Student: The target is the DegV domain-containing 15.5 kDa protein of Staphylococcus aureus: MAKQIIVTDSTSDLSHEYLKQHNIHVIPLSLTIDGKSYTDQADISSSEYIDHIENDADVKTSQPPIGRFIETYEQLAQDDVEIISIHLSSGLSGTYNTAVQASHMVDGNITVIDSKSISFGLGYQIKQIVELVLLQSKKI

The starting design is a 64-residue minibinder: SITPEEMKAFLKSLRSISKKRGDDKGIEVLDLQLKYMEDPEFLKGFDKAAENYYYRLIRFFLYQ

How does it sit on the target?

Tutor: The structures and the effects on binding are all computed predictions, not measurements. The binder uses its second and third helices and the loop between them. Its Phe42, Phe46, Ala49 and Tyr53 gather around target Phe120, with binder Tyr36 against target Tyr124. Binder Phe60 meets a hydrophobic patch that includes target Leu88, Leu92 and Ile118. Salt bridges join binder Glu28 to target Lys116, and binder Arg56 to target Asp13 and Asp40.

Student: Call the best design so far the reference, with each variant made from it. Binder Tyr53, in the third helix, lies against target Ser119 and Phe120. What does Tyr53 to Trp do?

Tutor: Predicted affinity rises slightly, and this variant becomes the reference. Trp touches the same residues, and its broader ring may cover them a little better.

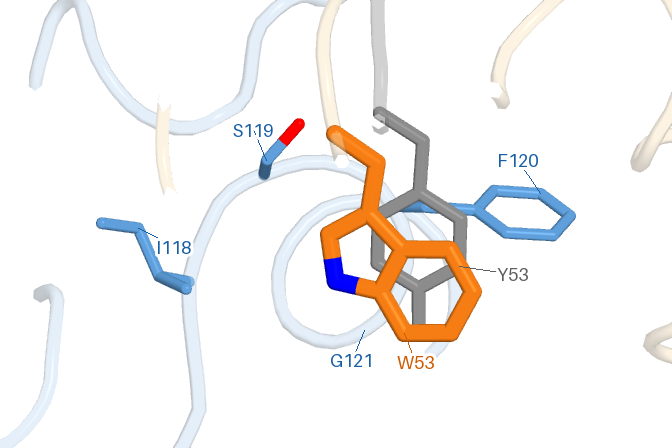
Tyr53 to Trp, with the old side chain gray, the new one orange, and target Ile118, Ser119, Phe120 and Gly121 blue. In every panel, a dashed line is a polar contact in that particular model; the text follows the consensus of the predictions, so the two can differ.

Student: And Trp53 to Phe, against that same pair?

Tutor: It scores about level with the reference, so Trp stays. Phe still reaches target Ser119 and Phe120, suggesting that a smaller ring can do much the same job.

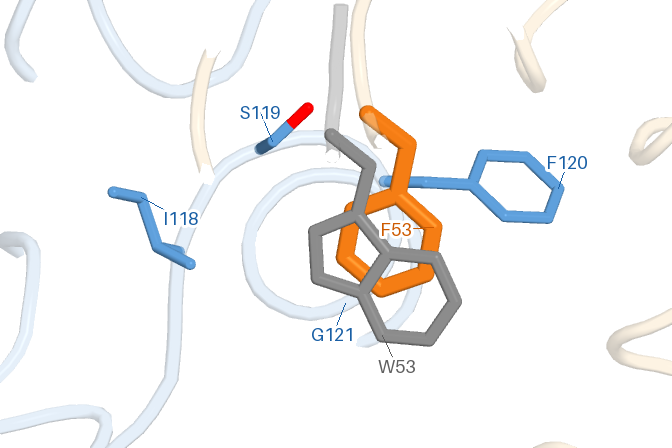
Trp53 to Phe beside target Ser119 and Phe120.

Student: Binder Tyr55 touches target Ile50 and Ile53 and hydrogen-bonds to Glu54, while binder Ile58 has no steady partner. What about Tyr55 to Asn with Ile58 to Lys?

Tutor: Predicted binding hardly changes, and neither substitution is kept. Asn55 rests against target Ser46 and Ile50, and binder Lys58 touches target Ile50 and forms a salt bridge with Glu54. These contacts may offset the loss of the ring.

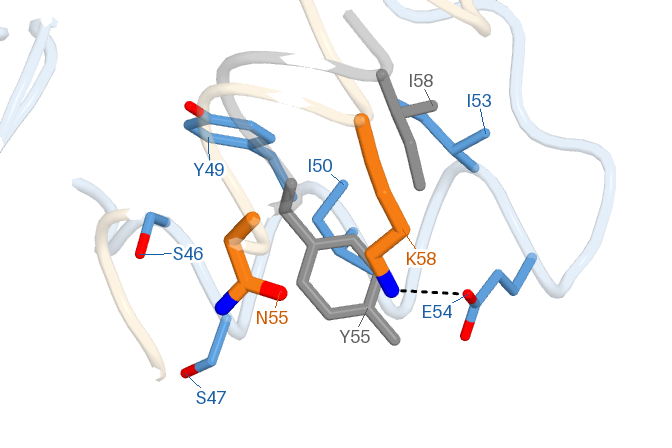
Tyr55 to Asn and Ile58 to Lys near target Ser46, Ile50 and Glu54.

Student: What happens with Trp53 to Arg, over target Ser119 and Phe120?

Tutor: Predicted affinity falls sharply. Arg keeps Phe120 but loses Ser119, and it lies near target Lys127, another positive charge. Binder Glu28 also loses its salt bridge. Repulsion and the missing aromatic face probably both contribute.

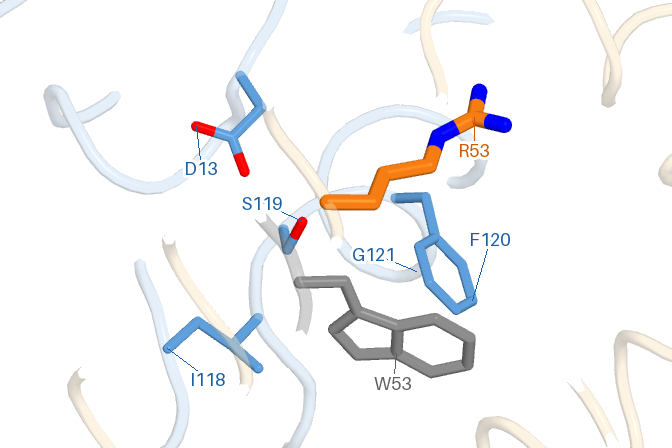
Trp53 to Arg with target Asp13, Ser119 and Phe120.

Student: Binder Lys8, in the first helix, makes no lasting target contact, and Ala49 touches target Phe120. How do Lys8 to Ile and Ala49 to Gln fare?

Tutor: Together they are expected to hurt. Ile8 still has no steady partner and Gln49 still touches Phe120, so the contacts don't explain the drop.

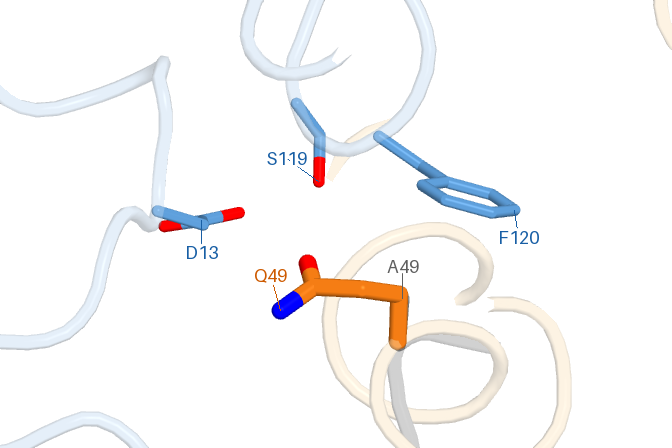
Ala49 to Gln near target Asp13, Ser119 and Phe120.

Student: Binder Asn52 only grazes target Asp13, Ser46, Ile50 and Ser119. What about Asn52 to Gln?

Tutor: That scores slightly below the reference. The longer amide hydrogen-bonds to target Asp13 and Ser46, but binder Glu51 loses target Ile50, and binder Tyr55 loses target Ile53. The new bonds, which compete with water, may not repay the lost packing.

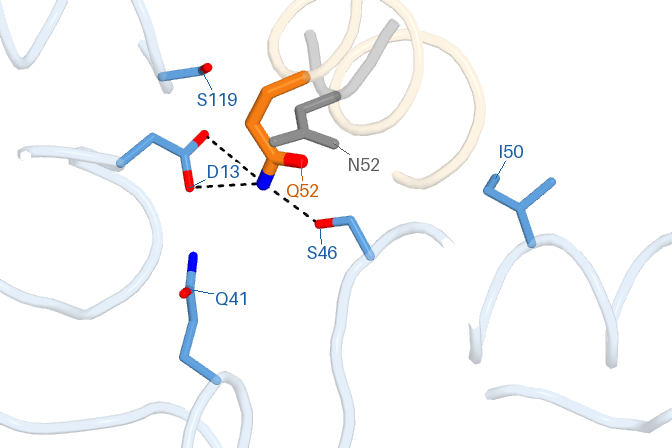
Asn52 to Gln among target Asp13, Ser46 and Ile50.

Student: Binder Leu32, in the second helix, leans on target Lys116, and the binder loop's Phe42 on target Phe120 and Tyr124. What follows from Leu32 to Asp with Phe42 to Leu?

Tutor: The variant is far less likely to bind, by the model. Asp32 hydrogen-bonds to target Ser117 but leaves Lys116, which also loses its salt bridge to binder Glu28. Leu42 keeps only Tyr124. Lost hydrophobic contact at either site could be responsible.

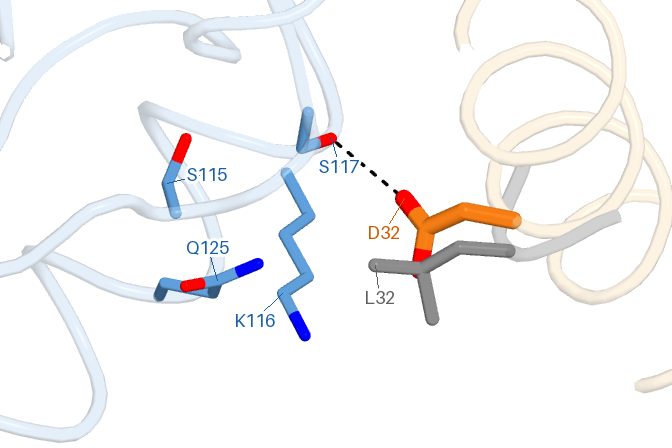
Leu32 to Asp beside target Lys116 and Ser117.

Student: Suppose Ala49 to Gln, at target Phe120, comes with Gln64 to Asn, at the binder's end, which has no steady contact.

Tutor: That pair is predicted to weaken binding. Gln49 leaves Phe120 and just brushes target Asp13 and Ser15, while binder Asn64 skims target Leu92. Binder Phe46 loses Phe120 too. Gln49 has now scored lower in two pairings, hinting that small, nonpolar Ala fits better, though neither isolates it.

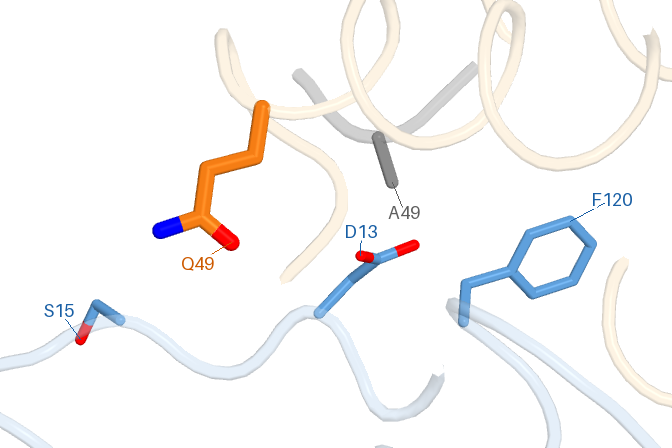
Ala49 to Gln with target Asp13, Ser15 and Phe120.

Student: How about Asn52 to Arg with Tyr55 to Phe? The Asn is loosely engaged, and the Tyr meets target Ile50, Ile53 and Glu54.

Tutor: Predicted affinity holds about steady, and the reference stands. Arg52 forms a salt bridge with target Asp13 and a hydrogen bond with Ser46. Binder Phe55 keeps the ring's packing without its hydrogen bond, and binder Arg56 loses packing against Asp13. Gains and losses may cancel.

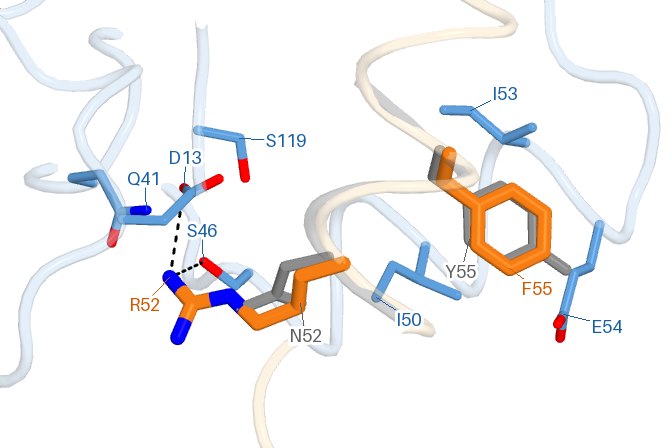
Asn52 to Arg and Tyr55 to Phe near target Asp13, Ser46, Ile50 and Glu54.

Student: What does Trp53 to Met do, where the ring covers target Ser119 and Phe120?

Tutor: It is expected to hurt, so Trp remains. Met touches Ser119 but no longer reaches Phe120. Since Tyr, Trp and Phe all hold both, this site seems to prefer a flat aromatic ring to a flexible chain, even a hydrophobic one.

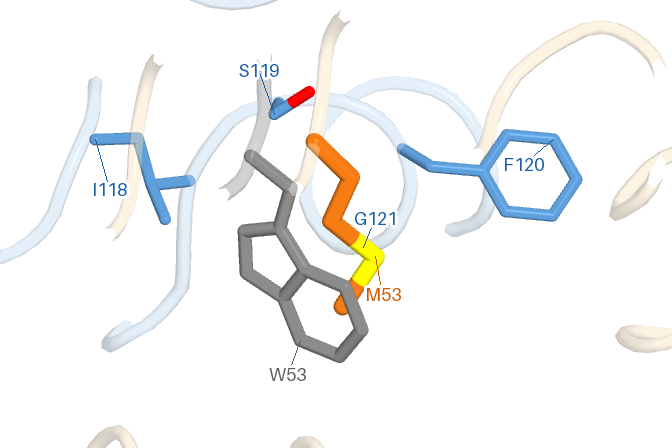
Trp53 to Met beside target Ser119 and Phe120.

Student: Binder Glu41, in the loop, hardly reaches target Tyr124. What if Glu41 to Tyr accompanies Asn52 to Phe, at the light contact around target Asp13 and Ser46?

Tutor: The variant scores below the reference. Tyr41 remains marginal, while Phe52 presses against target Asp13, Gln41, Ser46, Tyr49 and Ile50. However, binder Glu28 loses its salt bridge and binder Phe46 loses target Phe120. Fitting the new bulk may shift the binder at a cost elsewhere.

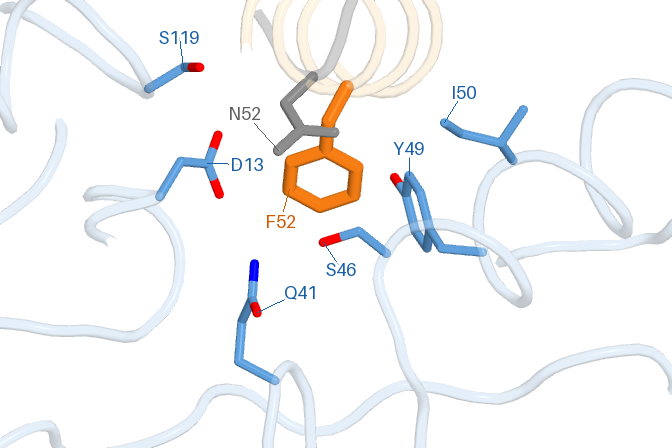
Asn52 to Phe among target Asp13, Gln41, Ser46, Tyr49 and Ile50.

Student: Binder Lys25 touches target Gly91 and hydrogen-bonds to Ser90. Binder Arg59 lies along target Val59, Lys60 and Thr61, with a hydrogen bond to the Val59 backbone. What about Lys25 to Gln with Arg59 to Leu?

Tutor: The pair is predicted to strengthen binding, and both substitutions enter the reference. Gln25 keeps target Gly91 and Leu59 keeps target Val59 and Thr61, though both hydrogen bonds go. Binder Phe60 now also reaches target Leu29, and binder Tyr63 meets target Ile53. Leu may be easier to bury than a charged Arg beside target Lys60, but the credit can't be divided between the two changes.

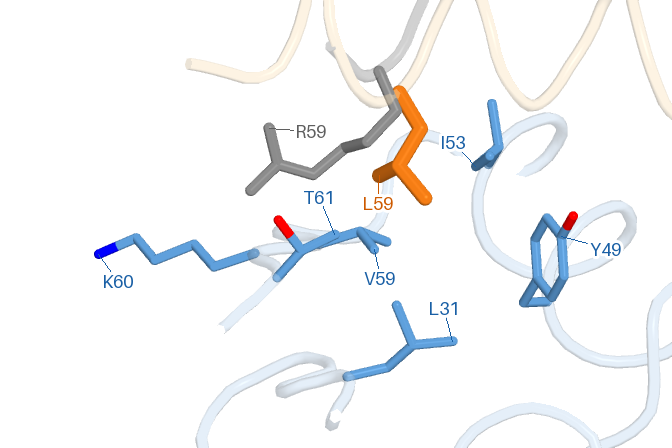
Arg59 to Leu near target Tyr49, Val59, Lys60 and Thr61.

Student: Binder Phe46 rests on target Phe120, and binder Tyr55 still meets target Ile50, Ile53 and Glu54. How does Phe46 to Tyr with Tyr55 to Asn compare?

Tutor: It is about as likely to bind, by the model, and the reference is unchanged. Tyr46 keeps Phe120, so the extra hydroxyl appears tolerated. Asn55 holds on to target Ile50 and hydrogen-bonds to Ser46 instead of Glu54, perhaps a roughly even trade.

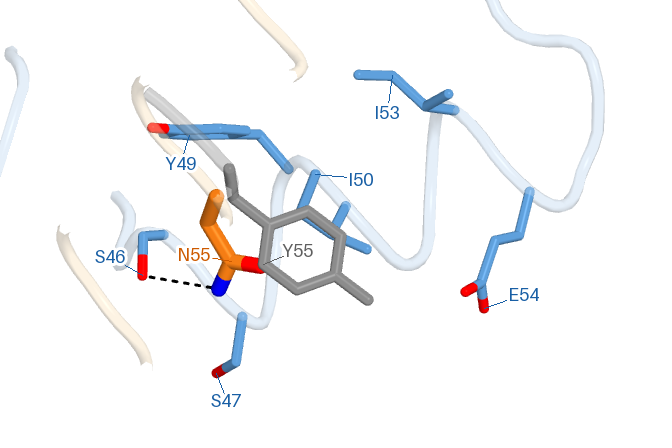
Tyr55 to Asn with target Ser46, Ile50, Ile53 and Glu54.

Student: And if Tyr55 to Asn, at that same site, is paired with Trp53 to Phe, over target Ser119 and Phe120?

Tutor: This variant scores slightly above the reference and replaces it. Phe53 keeps both partners, and Asn55 again bonds to target Ser46 and touches Ile50. Binder Asn52 also bonds to Ser46, binder Ile58 reaches Ile50, and binder Gln64 bonds to target Thr61. Two smaller side chains may let the third helix settle more snugly. Earlier variants carrying one or the other came out level, so the small gain may depend on the combination or its surroundings.

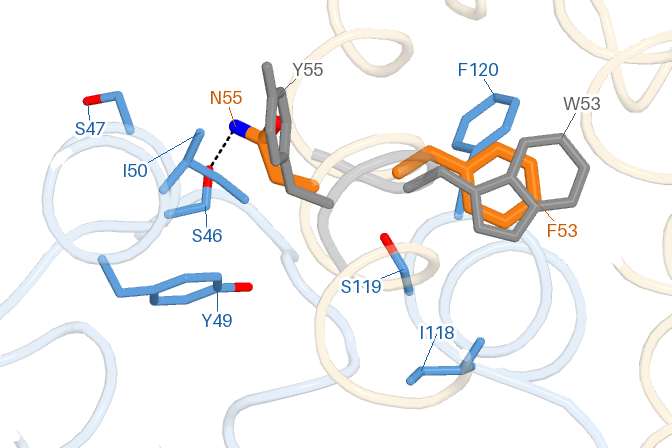
Trp53 to Phe and Tyr55 to Asn with target Ser46, Ile50, Ser119 and Phe120.

Student: Binder Val29 touches target Leu92, and binder Phe42 spans target Phe120, Gly121 and Tyr124. What comes of Val29 to Ser with Phe42 to Met?

Tutor: Predicted affinity falls, and neither is kept. Ser29 gives up Leu92 for a hydrogen bond to the backbone of target Lys116, and binder Met42 loses Gly121. Reduced nonpolar packing is a plausible cause. The earlier variant lacking Phe42 also scored lower, but each carried a second substitution.

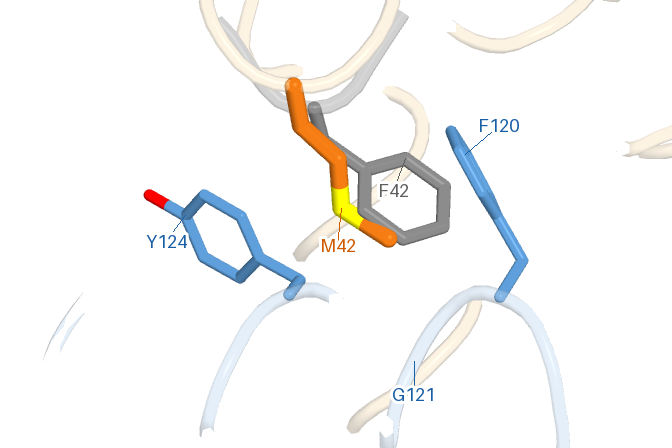
Phe42 to Met beside target Phe120, Gly121 and Tyr124.

Student: Binder Tyr36 lies against target Gly121 and Tyr124 and hydrogen-bonds to Gln125, while binder Phe53 covers target Ser119 and Phe120. What about Tyr36 to Val with Phe53 to Lys?

Tutor: They are predicted to weaken binding greatly. Val36 touches Phe120 and Tyr124 but has no hydroxyl to offer Gln125, and Lys53 keeps only Phe120. Binder Phe46 loses Phe120, and the salt bridge from binder Glu28 breaks. This echoes the result with Arg53, although losing Tyr36 could matter as much.

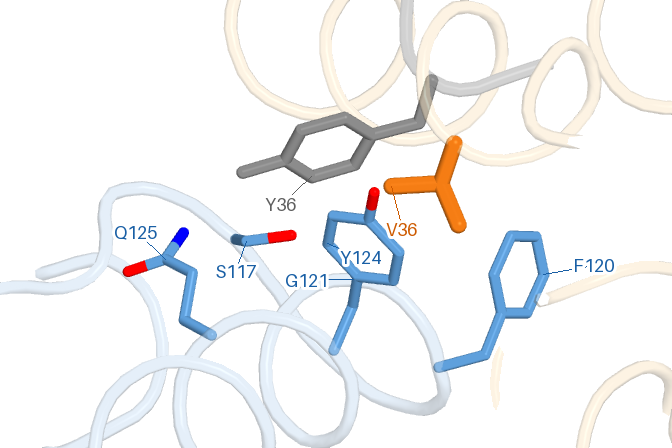
Tyr36 to Val near target Phe120, Gly121, Tyr124 and Gln125.

Student: Binder Gln25 touches target Gly91, and binder Glu41 only skims target Tyr124. What do Gln25 to Tyr and Glu41 to Leu do?

Tutor: Predicted binding is essentially unchanged, so the reference stays. Tyr25 touches the same Gly91, and Leu41 is as loosely engaged as Glu was. Both positions probably lie at the rim, where added hydrophobic surface finds little to cover.

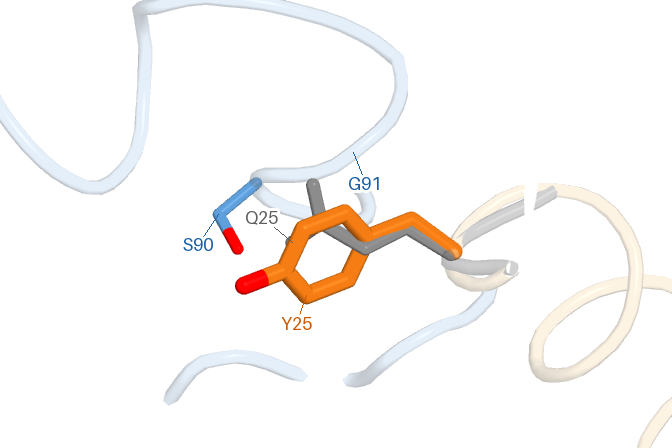
Gln25 to Tyr beside target Ser90 and Gly91.

Student: Which design is best overall?

Tutor: The one carrying Lys25 to Gln, Tyr53 to Phe, Tyr55 to Asn and Arg59 to Leu. It scores far above the starting design, and its interface is predicted with confidence. Its sequence is: SITPEEMKAFLKSLRSISKKRGDDQGIEVLDLQLKYMEDPEFLKGFDKAAENFYNRLILFFLYQ

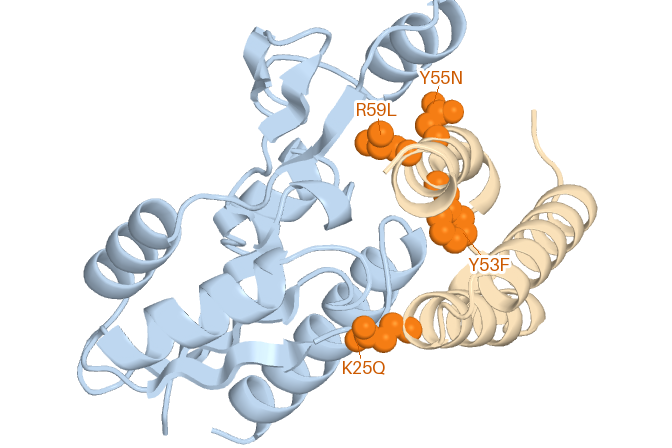
The final complex, with the target pale blue, the binder pale orange, and the side chains that differ from the start as orange spheres.

Student: So what does this target want from a binder?

Tutor: The predictions favor an aromatic cluster around target Phe120 and Tyr124. The clearest evidence is at binder position 53, where Phe and Trp score alike, Tyr slightly below Trp, Met plainly below and Arg far below. Paired substitutions also support keeping binder Tyr36 and Phe42, a small Ala49, and nonpolar Val29 and Leu32. Position 46 appears to accept Phe or Tyr.

Along the binder's third helix, the predictions favor compact polar Asn52 and Asn55 beside target Ser46, though a ring at 55 does about as well. Leu59 with Gln25 is favored over the original positively charged pair. Binder Phe60 in its hydrophobic patch and Arg56 between target Asp13 and Asp40 look like anchors, but neither is varied here.

They disfavor a positive charge at 53, probably a bulky ring at 52, and trading nonpolar packing for an extra hydrogen bond. Several lower-scoring variants also lose the salt bridge from binder Glu28 to target Lys116, so it appears worth preserving.